This lecture concerns a YhcH/YjgK/YiaL family protein from Trichococcus and a 73-residue minibinder designed against it.

Target sequence: MIYDYVKNLDVYAALLPRLANYKNFLADSKELAVGRYELPDGDFVLIQEGTTKPVSEGKFEAHEKFLDLQVVVAGQEQIKWQNVALLSETAAYDPATDKVNFSGEGDVLSITEGMFYIMFPQDGHMACVHLDAPSPYRKLVIKIKL
Starting binder sequence: QDQLAVLEFLSKNPEARKIHNRLMKGLSEKNQFRLMALIAAGEFTDEDARALGFSPEDAAQAREVVEKFRASQ

Structure prediction before any mutation:
Amino acid sequence: MIYDYVKNLDVYAALLPRLANYKNFLADSKELAVGRYELPDGDFVLIQEGTTKPVSEGKFEAHEKFLDLQVVVAGQEQIKWQNVALLSETAAYDPATDKVNFSGEGDVLSITEGMFYIMFPQDGHMACVHLDAPSPYRKLVIKIKL
Amino acid sequence: QDQLAVLEFLSKNPEARKIHNRLMKGLSEKNQFRLMALIAAGEFTDEDARALGFSPEDAAQAREVVEKFRASQ
């Protein structure tokens, strides 16, 4: 799992070369319309707005076909993270949604404006949650095809 | 078929972005994709406007965005 500021995105480009293609877009992506947009090489971006929900209502998930590159462009969210090796599978992988679900415990991270995180297949996560109070957010979810 | 150049253009052009955002709100997911593809292609005909269900005003505004994008390339 990677968790950093968008200004540091180039640090990770050797591991994920396609990050360089999205750097300029991410820097200026405020106020684009909510929706799904096609990117090069079978990648895509979801532009989303919402309000966080209590962490108690979240479920751990992981993905197999795409990496998640998630960027908070306004507001904030919390996420919960754990390596899937330390989680218990609760629903088998569904290729239609690219999702497997888990139960267990993990660490809470706060994602504020201008931050990103990257979730690899081993990264069990809950997104758009809160410990204390609901928070509005606007974020980009870039799906990088594996 | 990718839309990255259009997204970069909209991120840097507030006037075009405002129009595009308004047009997108009225469209189905399929037609949102179709509008993005038309902007990326740099072409927008009367037939395209009818297929999207655009009023004459919305069609004129869509053409404005397409033309601005094309000119920026």

Every structure, contact and ranking discussed here was computed by a model; none was measured in an experiment.

The first design carried the mutation S11I. S11 sat on the binder's first helix, where it packed against the target's D28. The design ranked worse than the starting binder, which stayed the current lead. I11 kept D28 and added L32, but nearby Q3 lost its backbone-to-backbone hydrogen bond with E38. That loss may have outweighed the extra nonpolar contact.

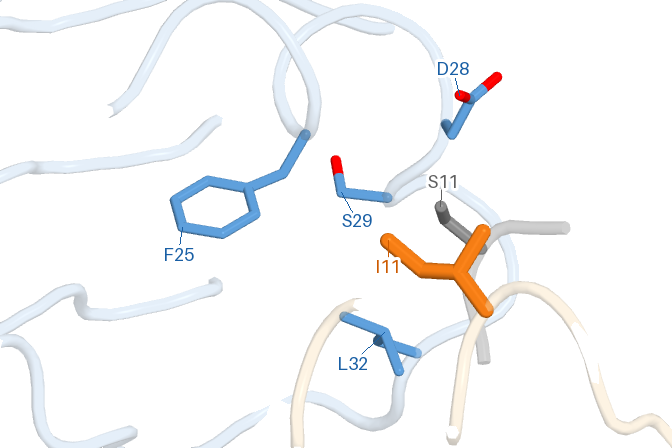
S11I in close-up, with the old side chain in gray, the new one in orange and target residues F25, D28, S29 and L32 in blue. Dashes in these pictures mark polar contacts in a single prediction; only those that persist from model to model count as bonds in the text.

Next came H20F, on the second helix. H20 had no steady contact with the target in the current lead. The mutation underperformed in silico by a wide margin, so the lead was unchanged. The model gave no trustworthy placement for F20, and since H20 had been making no steady contact, the contacts do not explain the drop.

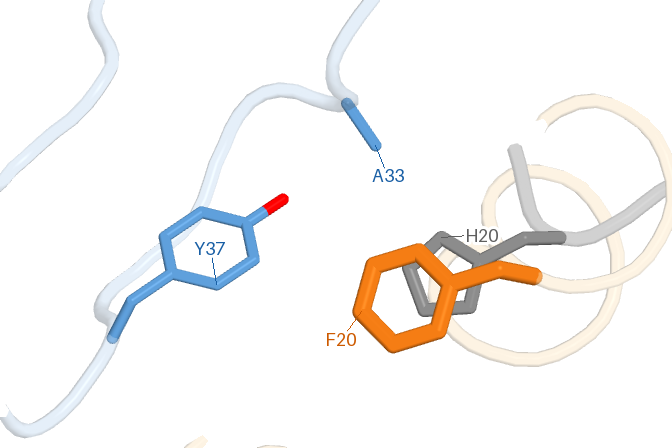
H20F in close-up, with target residues A33 and Y37.

The third design tested N21K, also on the second helix. The N21 side chain hydrogen-bonded to the backbone of the target's E31 and A33, and it packed against A33. The design ranked better and became the current lead. K21 kept only the packing on A33, and the binder's R17 lost its salt bridge with E31 while still packing there. On contacts alone this looks like a step back, so they do not explain the gain.

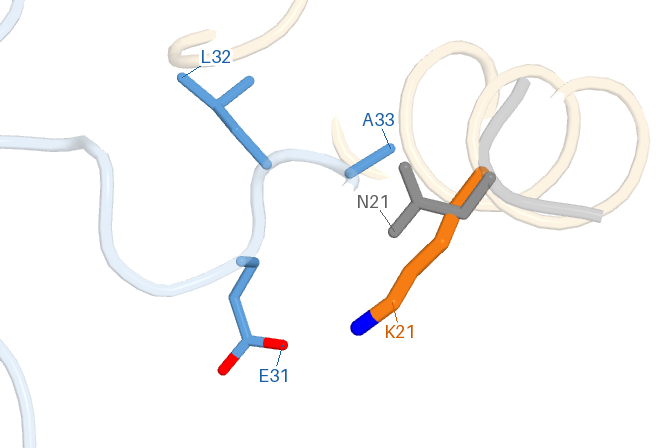
N21K in close-up, with target residues E31, L32 and A33.

Two mutations on the first helix followed together, L7A and S11T. L7 packed on F25 and Y37 of the target, and S11 on D28. The pair was predicted to weaken binding greatly, and the lead held. No dependable pose came back. Alanine is much smaller than leucine, so lost nonpolar packing at position 7 may have contributed, though the two changes were not separated.

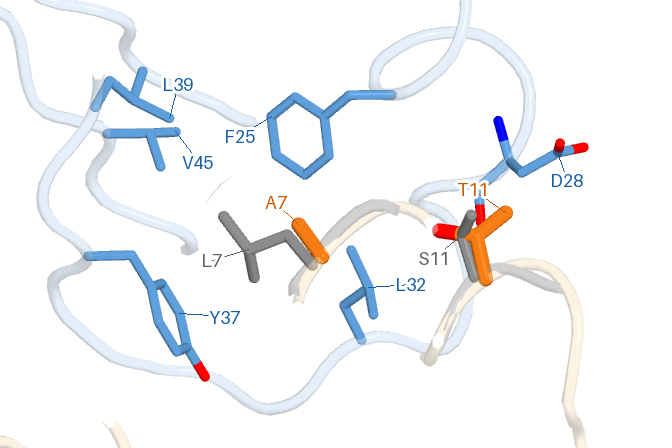
L7A and S11T laid onto the earlier design's pose, with target residues F25, D28, L32, Y37, L39 and V45.

The next design joined L4Y on the first helix to R17G on the second. L4 packed on Y22, F25, L39 and P40, a largely nonpolar patch of the target, while R17 packed on E31 and L32. It ranked far worse and was set aside, again without a pose to rely on. Tyrosine brings bulk and a polar hydroxyl to a greasy site, and glycine removes a charged side chain facing E31; either could have hurt.

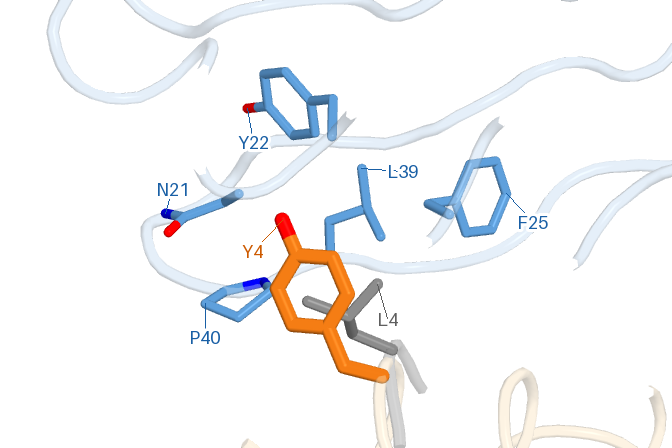
L4Y in close-up, with target residues N21, Y22, F25, L39 and P40.

Attention then moved to the loop at the start of the binder, with D2I and Q3H. D2 packed on L39 and P40. Q3 packed on E38 and bonded to that residue's backbone through both its own backbone and its side chain. The double mutant underperformed in silico by a large margin, leaving the lead in place. The interface could not be modelled reliably. Disturbed hydrogen bonding at Q3 is one possible cause, but D2I cannot be ruled out.

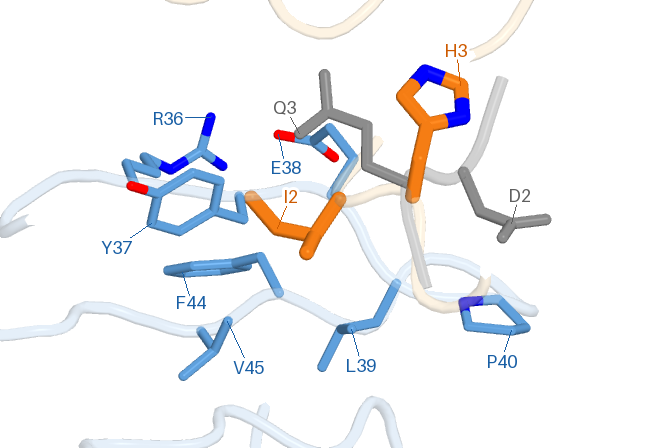
D2I and Q3H laid onto the earlier design's pose, with target residues R36, Y37, E38, L39, P40, F44 and V45.

A40G changed a third-helix residue with no steady target contact. The design was nevertheless predicted to bind far more weakly, and the lead did not change. The pose was too uncertain to read. Glycine is more flexible than alanine and tends to destabilize helices, so the likelier problem was the binder's own fold rather than a lost contact.

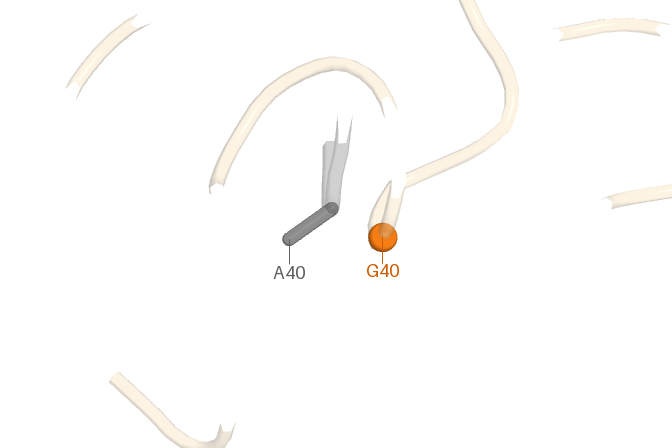
A40G in close-up, with no target residue near enough to be drawn.

The following design paired L10I with S11T on the first helix. L10 made only marginal contact with L32, and S11 packed on D28. This pair ranked far worse, so the lead stood. The model settled on no clear arrangement. Both new residues branch close to the backbone, which helices generally favor less; that may have played a part, but the contacts do not settle it.

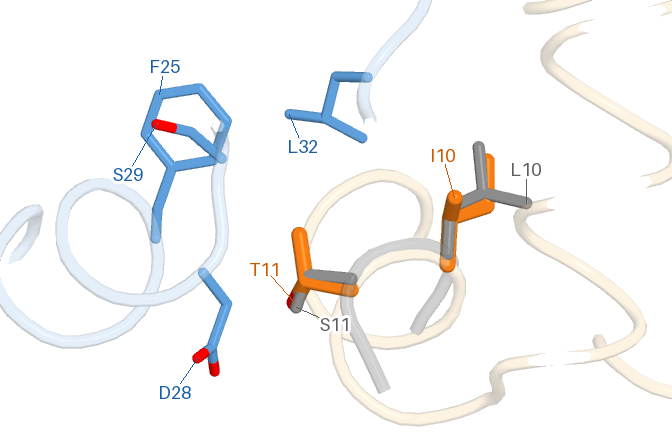
L10I and S11T in close-up, with target residues F25, D28, S29 and L32.

Position 10 was then changed by itself, as L10F. As before, L10 had little more than a glancing contact with L32. The mutation was predicted to weaken binding by a large amount and was not kept. No pose could be trusted here either. Phenylalanine is larger than leucine and may not have fitted the space available.

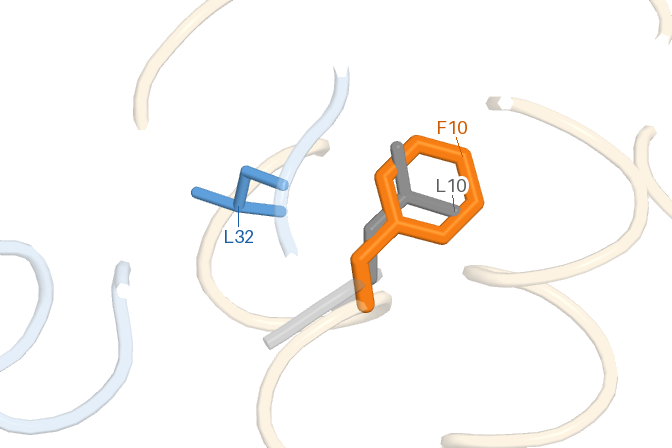
L10F laid onto the earlier design's pose, with target residue L32.

Q3P and R17K came next. Q3 still held E38 through packing and its hydrogen bonds, and R17 packed on E31 and L32. The design underperformed in silico by a wide margin, and the lead remained. It, too, lacked a reliable pose. Proline restricts backbone hydrogen bonding, a plausible liability at position 3. Lysine keeps the positive charge of arginine, so charge loss cannot explain the result at position 17.

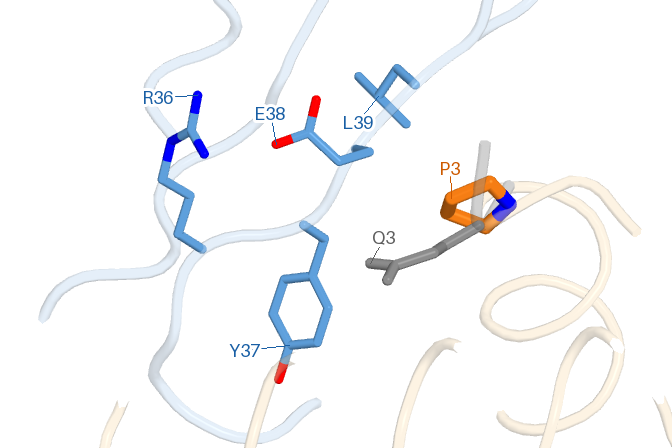
Q3P laid onto the earlier design's pose, with target residues R36, Y37, E38 and L39.

The next design combined L4M with S11I, both on the first helix. L4 packed on Y22, F25, L39 and P40; S11 packed on D28. Together they ranked better, and this design became the current lead. M4 touched only F25 and P40, while I11 reached F25, D28 and L32. The added nonpolar contact at position 11 may have helped, although S11I alone had ranked worse in the starting binder. L4M was not tested alone, so the credit stays shared.

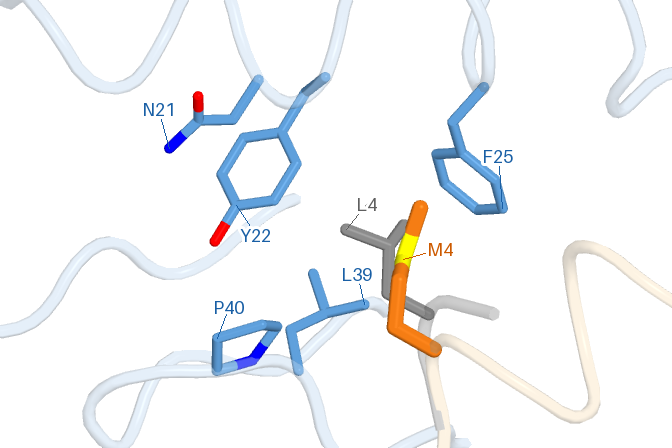
L4M in close-up, with target residues N21, Y22, F25, L39 and P40.

Next, M4H was joined with R17Q. M4 packed on F25 and P40, and R17 now packed on E31 only. The design ranked far worse, and the lead was retained. No convincing pose was found. Histidine is more polar than methionine, which suits a nonpolar patch poorly, and glutamine lacks the positive charge that could complement E31. The two effects cannot be told apart.

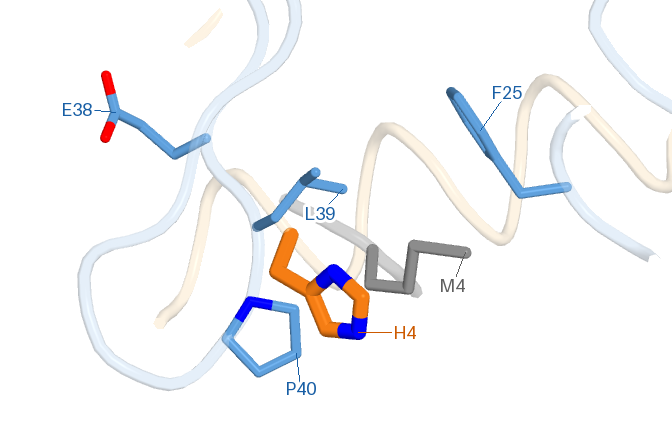
M4H in close-up, with target residues F25, E38, L39 and P40.

Q3R and L7K were then made together. Q3 kept its packing and hydrogen bonds at E38, and L7 packed on F25 and Y37. The pair was predicted to weaken binding severely and was dropped. The modelled placement was again unreliable. A charged lysine in place of leucine, between two aromatic residues of the target, is a likely problem, but the part played by Q3R is unknown.

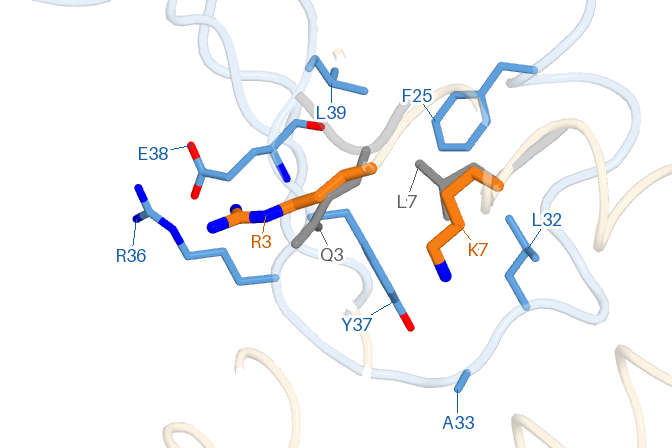
Q3R and L7K laid onto the earlier design's pose, with target residues F25, L32, A33, R36, Y37, E38 and L39.

Another pair put L7D on the first helix and R17L on the second. L7 packed on F25 and Y37, and R17 on E31. It underperformed in silico by a large margin, with no usable pose, and the lead was kept. Aspartate swaps a nonpolar side chain for a negative charge at position 7, while leucine removes the positive charge near E31. Either change could have been harmful.

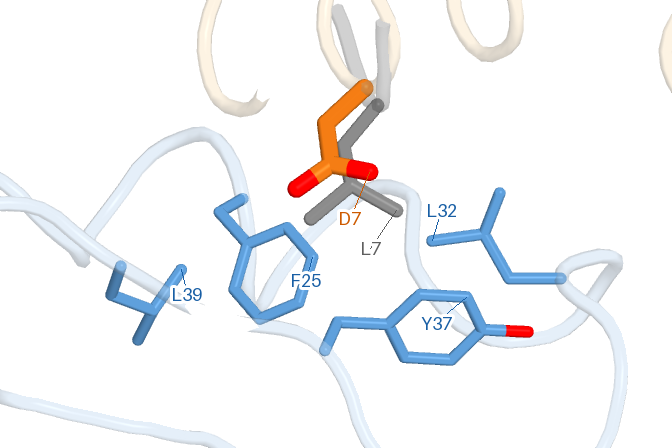
L7D laid onto the earlier design's pose, with target residues F25, L32, Y37 and L39.

D2W was tried alone in the opening loop, where D2 packed on L39 and P40. The design ranked far worse, and the lead was unchanged. This time the contacts could be read. W2 packed on E38 instead, and Q3 shifted its packing to L39 and P40, losing both kinds of hydrogen bond to E38. Bulky tryptophan probably displaced its neighbor.

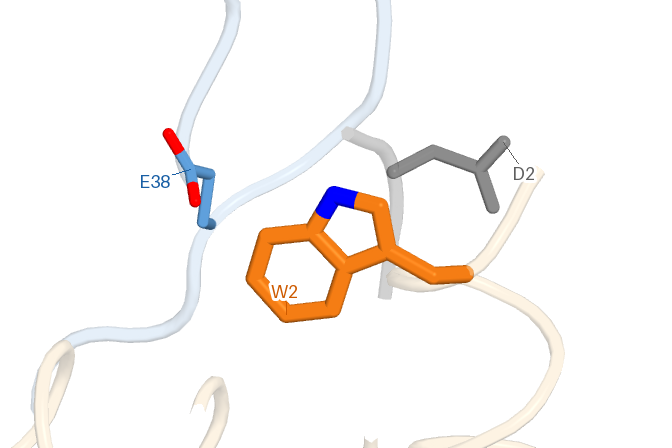
D2W with the old binder laid onto the new pose, and target residue E38.

Two neighboring third-helix residues were changed next, Q32G and F33N. Q32 was only loosely in contact with V34 and G35, and F33 had a similarly slight contact with E38. The design was predicted to strengthen binding, and it took over as the current lead. G32 had no steady contact, but N33 hydrogen-bonded to E38 and, through its side chain, to the backbone of R36. A polar residue may suit this stretch better than phenylalanine, though Q32G was never separated from it.

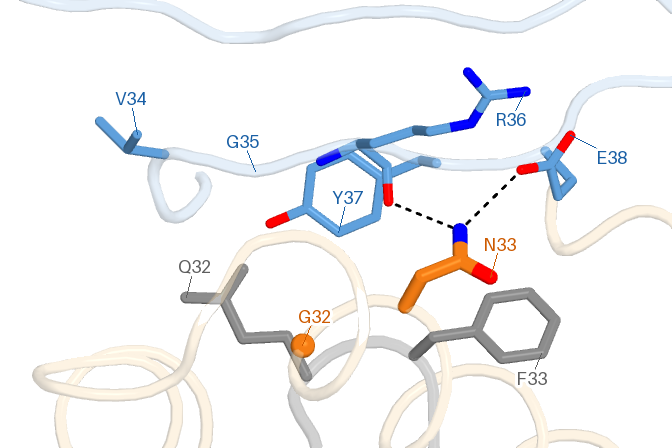
Q32G and F33N in close-up, with target residues V34, G35, R36, Y37 and E38.

The next design paired I11H on the first helix with M24L on the second. I11 packed on D28 and L32, and M24 on A33 and Y37. It ranked far worse, and the lead stayed put. H11 gained a side-chain hydrogen bond to the backbone of D28 but lost L32, and L24 had only weak contact with A33, V34 and Y37. N33 also lost its bond to R36. Reduced nonpolar packing is the likeliest reason.

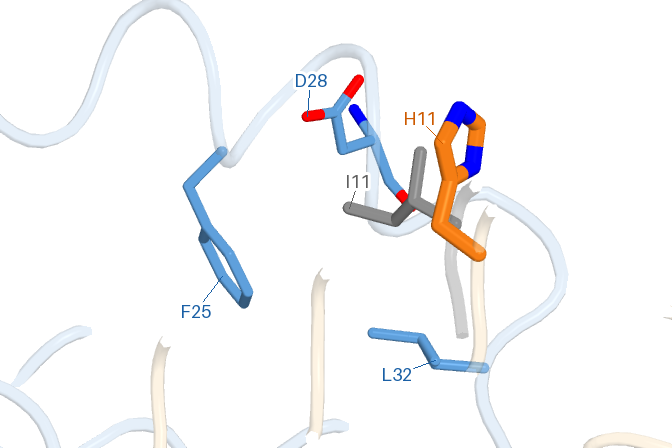
I11H in close-up, with target residues F25, D28 and L32.

The best design overall was therefore the one that added Q32G and F33N to N21K, L4M and S11I. It ranked far better than the starting binder, and its interface was predicted with confidence.

Final binder sequence: QDQMAVLEFLIKNPEARKIHKRLMKGLSEKNGNRLMALIAAGEFTDEDARALGFSPEDAAQAREVVEKFRASQ

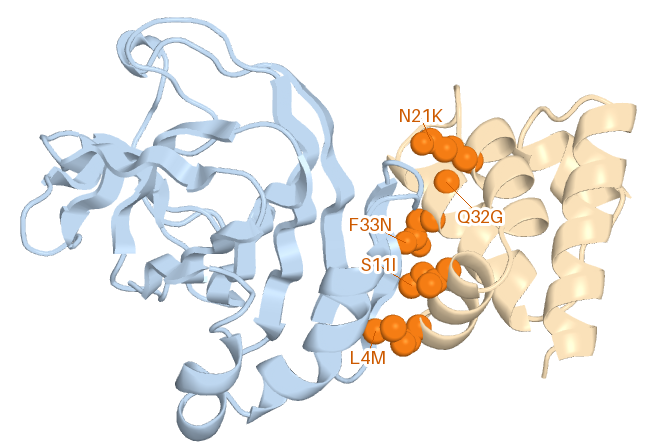
The whole final complex, with the target in pale blue, the binder in pale orange and the side chains changed from the start as orange spheres.

What does this target want from a binder? The predictions favor a nonpolar first helix. Position 4 did best with methionine near Y22 and P40, while tyrosine and histidine there appeared only in designs that failed in silico. Position 7 should stay leucine, against F25, L32 and Y37; alanine, lysine and aspartate all appeared in much poorer pairs. Isoleucine at 11 served alongside L4M, but not alone in the starting binder.

In the opening loop, the predictions favor keeping D2 near L39 and P40, and Q3 hydrogen-bonded to E38. On the second helix, they favor lysine at 21, methionine at 24 on A33 and Y37, and arginine at 17 beside E31, though every R17 change came with a partner. On the third, asparagine at 33 suits the polar edge at R36 and E38, with Q32G sharing that credit.

The things to avoid are charge or lost bulk in the nonpolar patch, large aromatics at positions 2 and 10, and casual changes at H20 or A40, where few contacts warned of the predicted losses.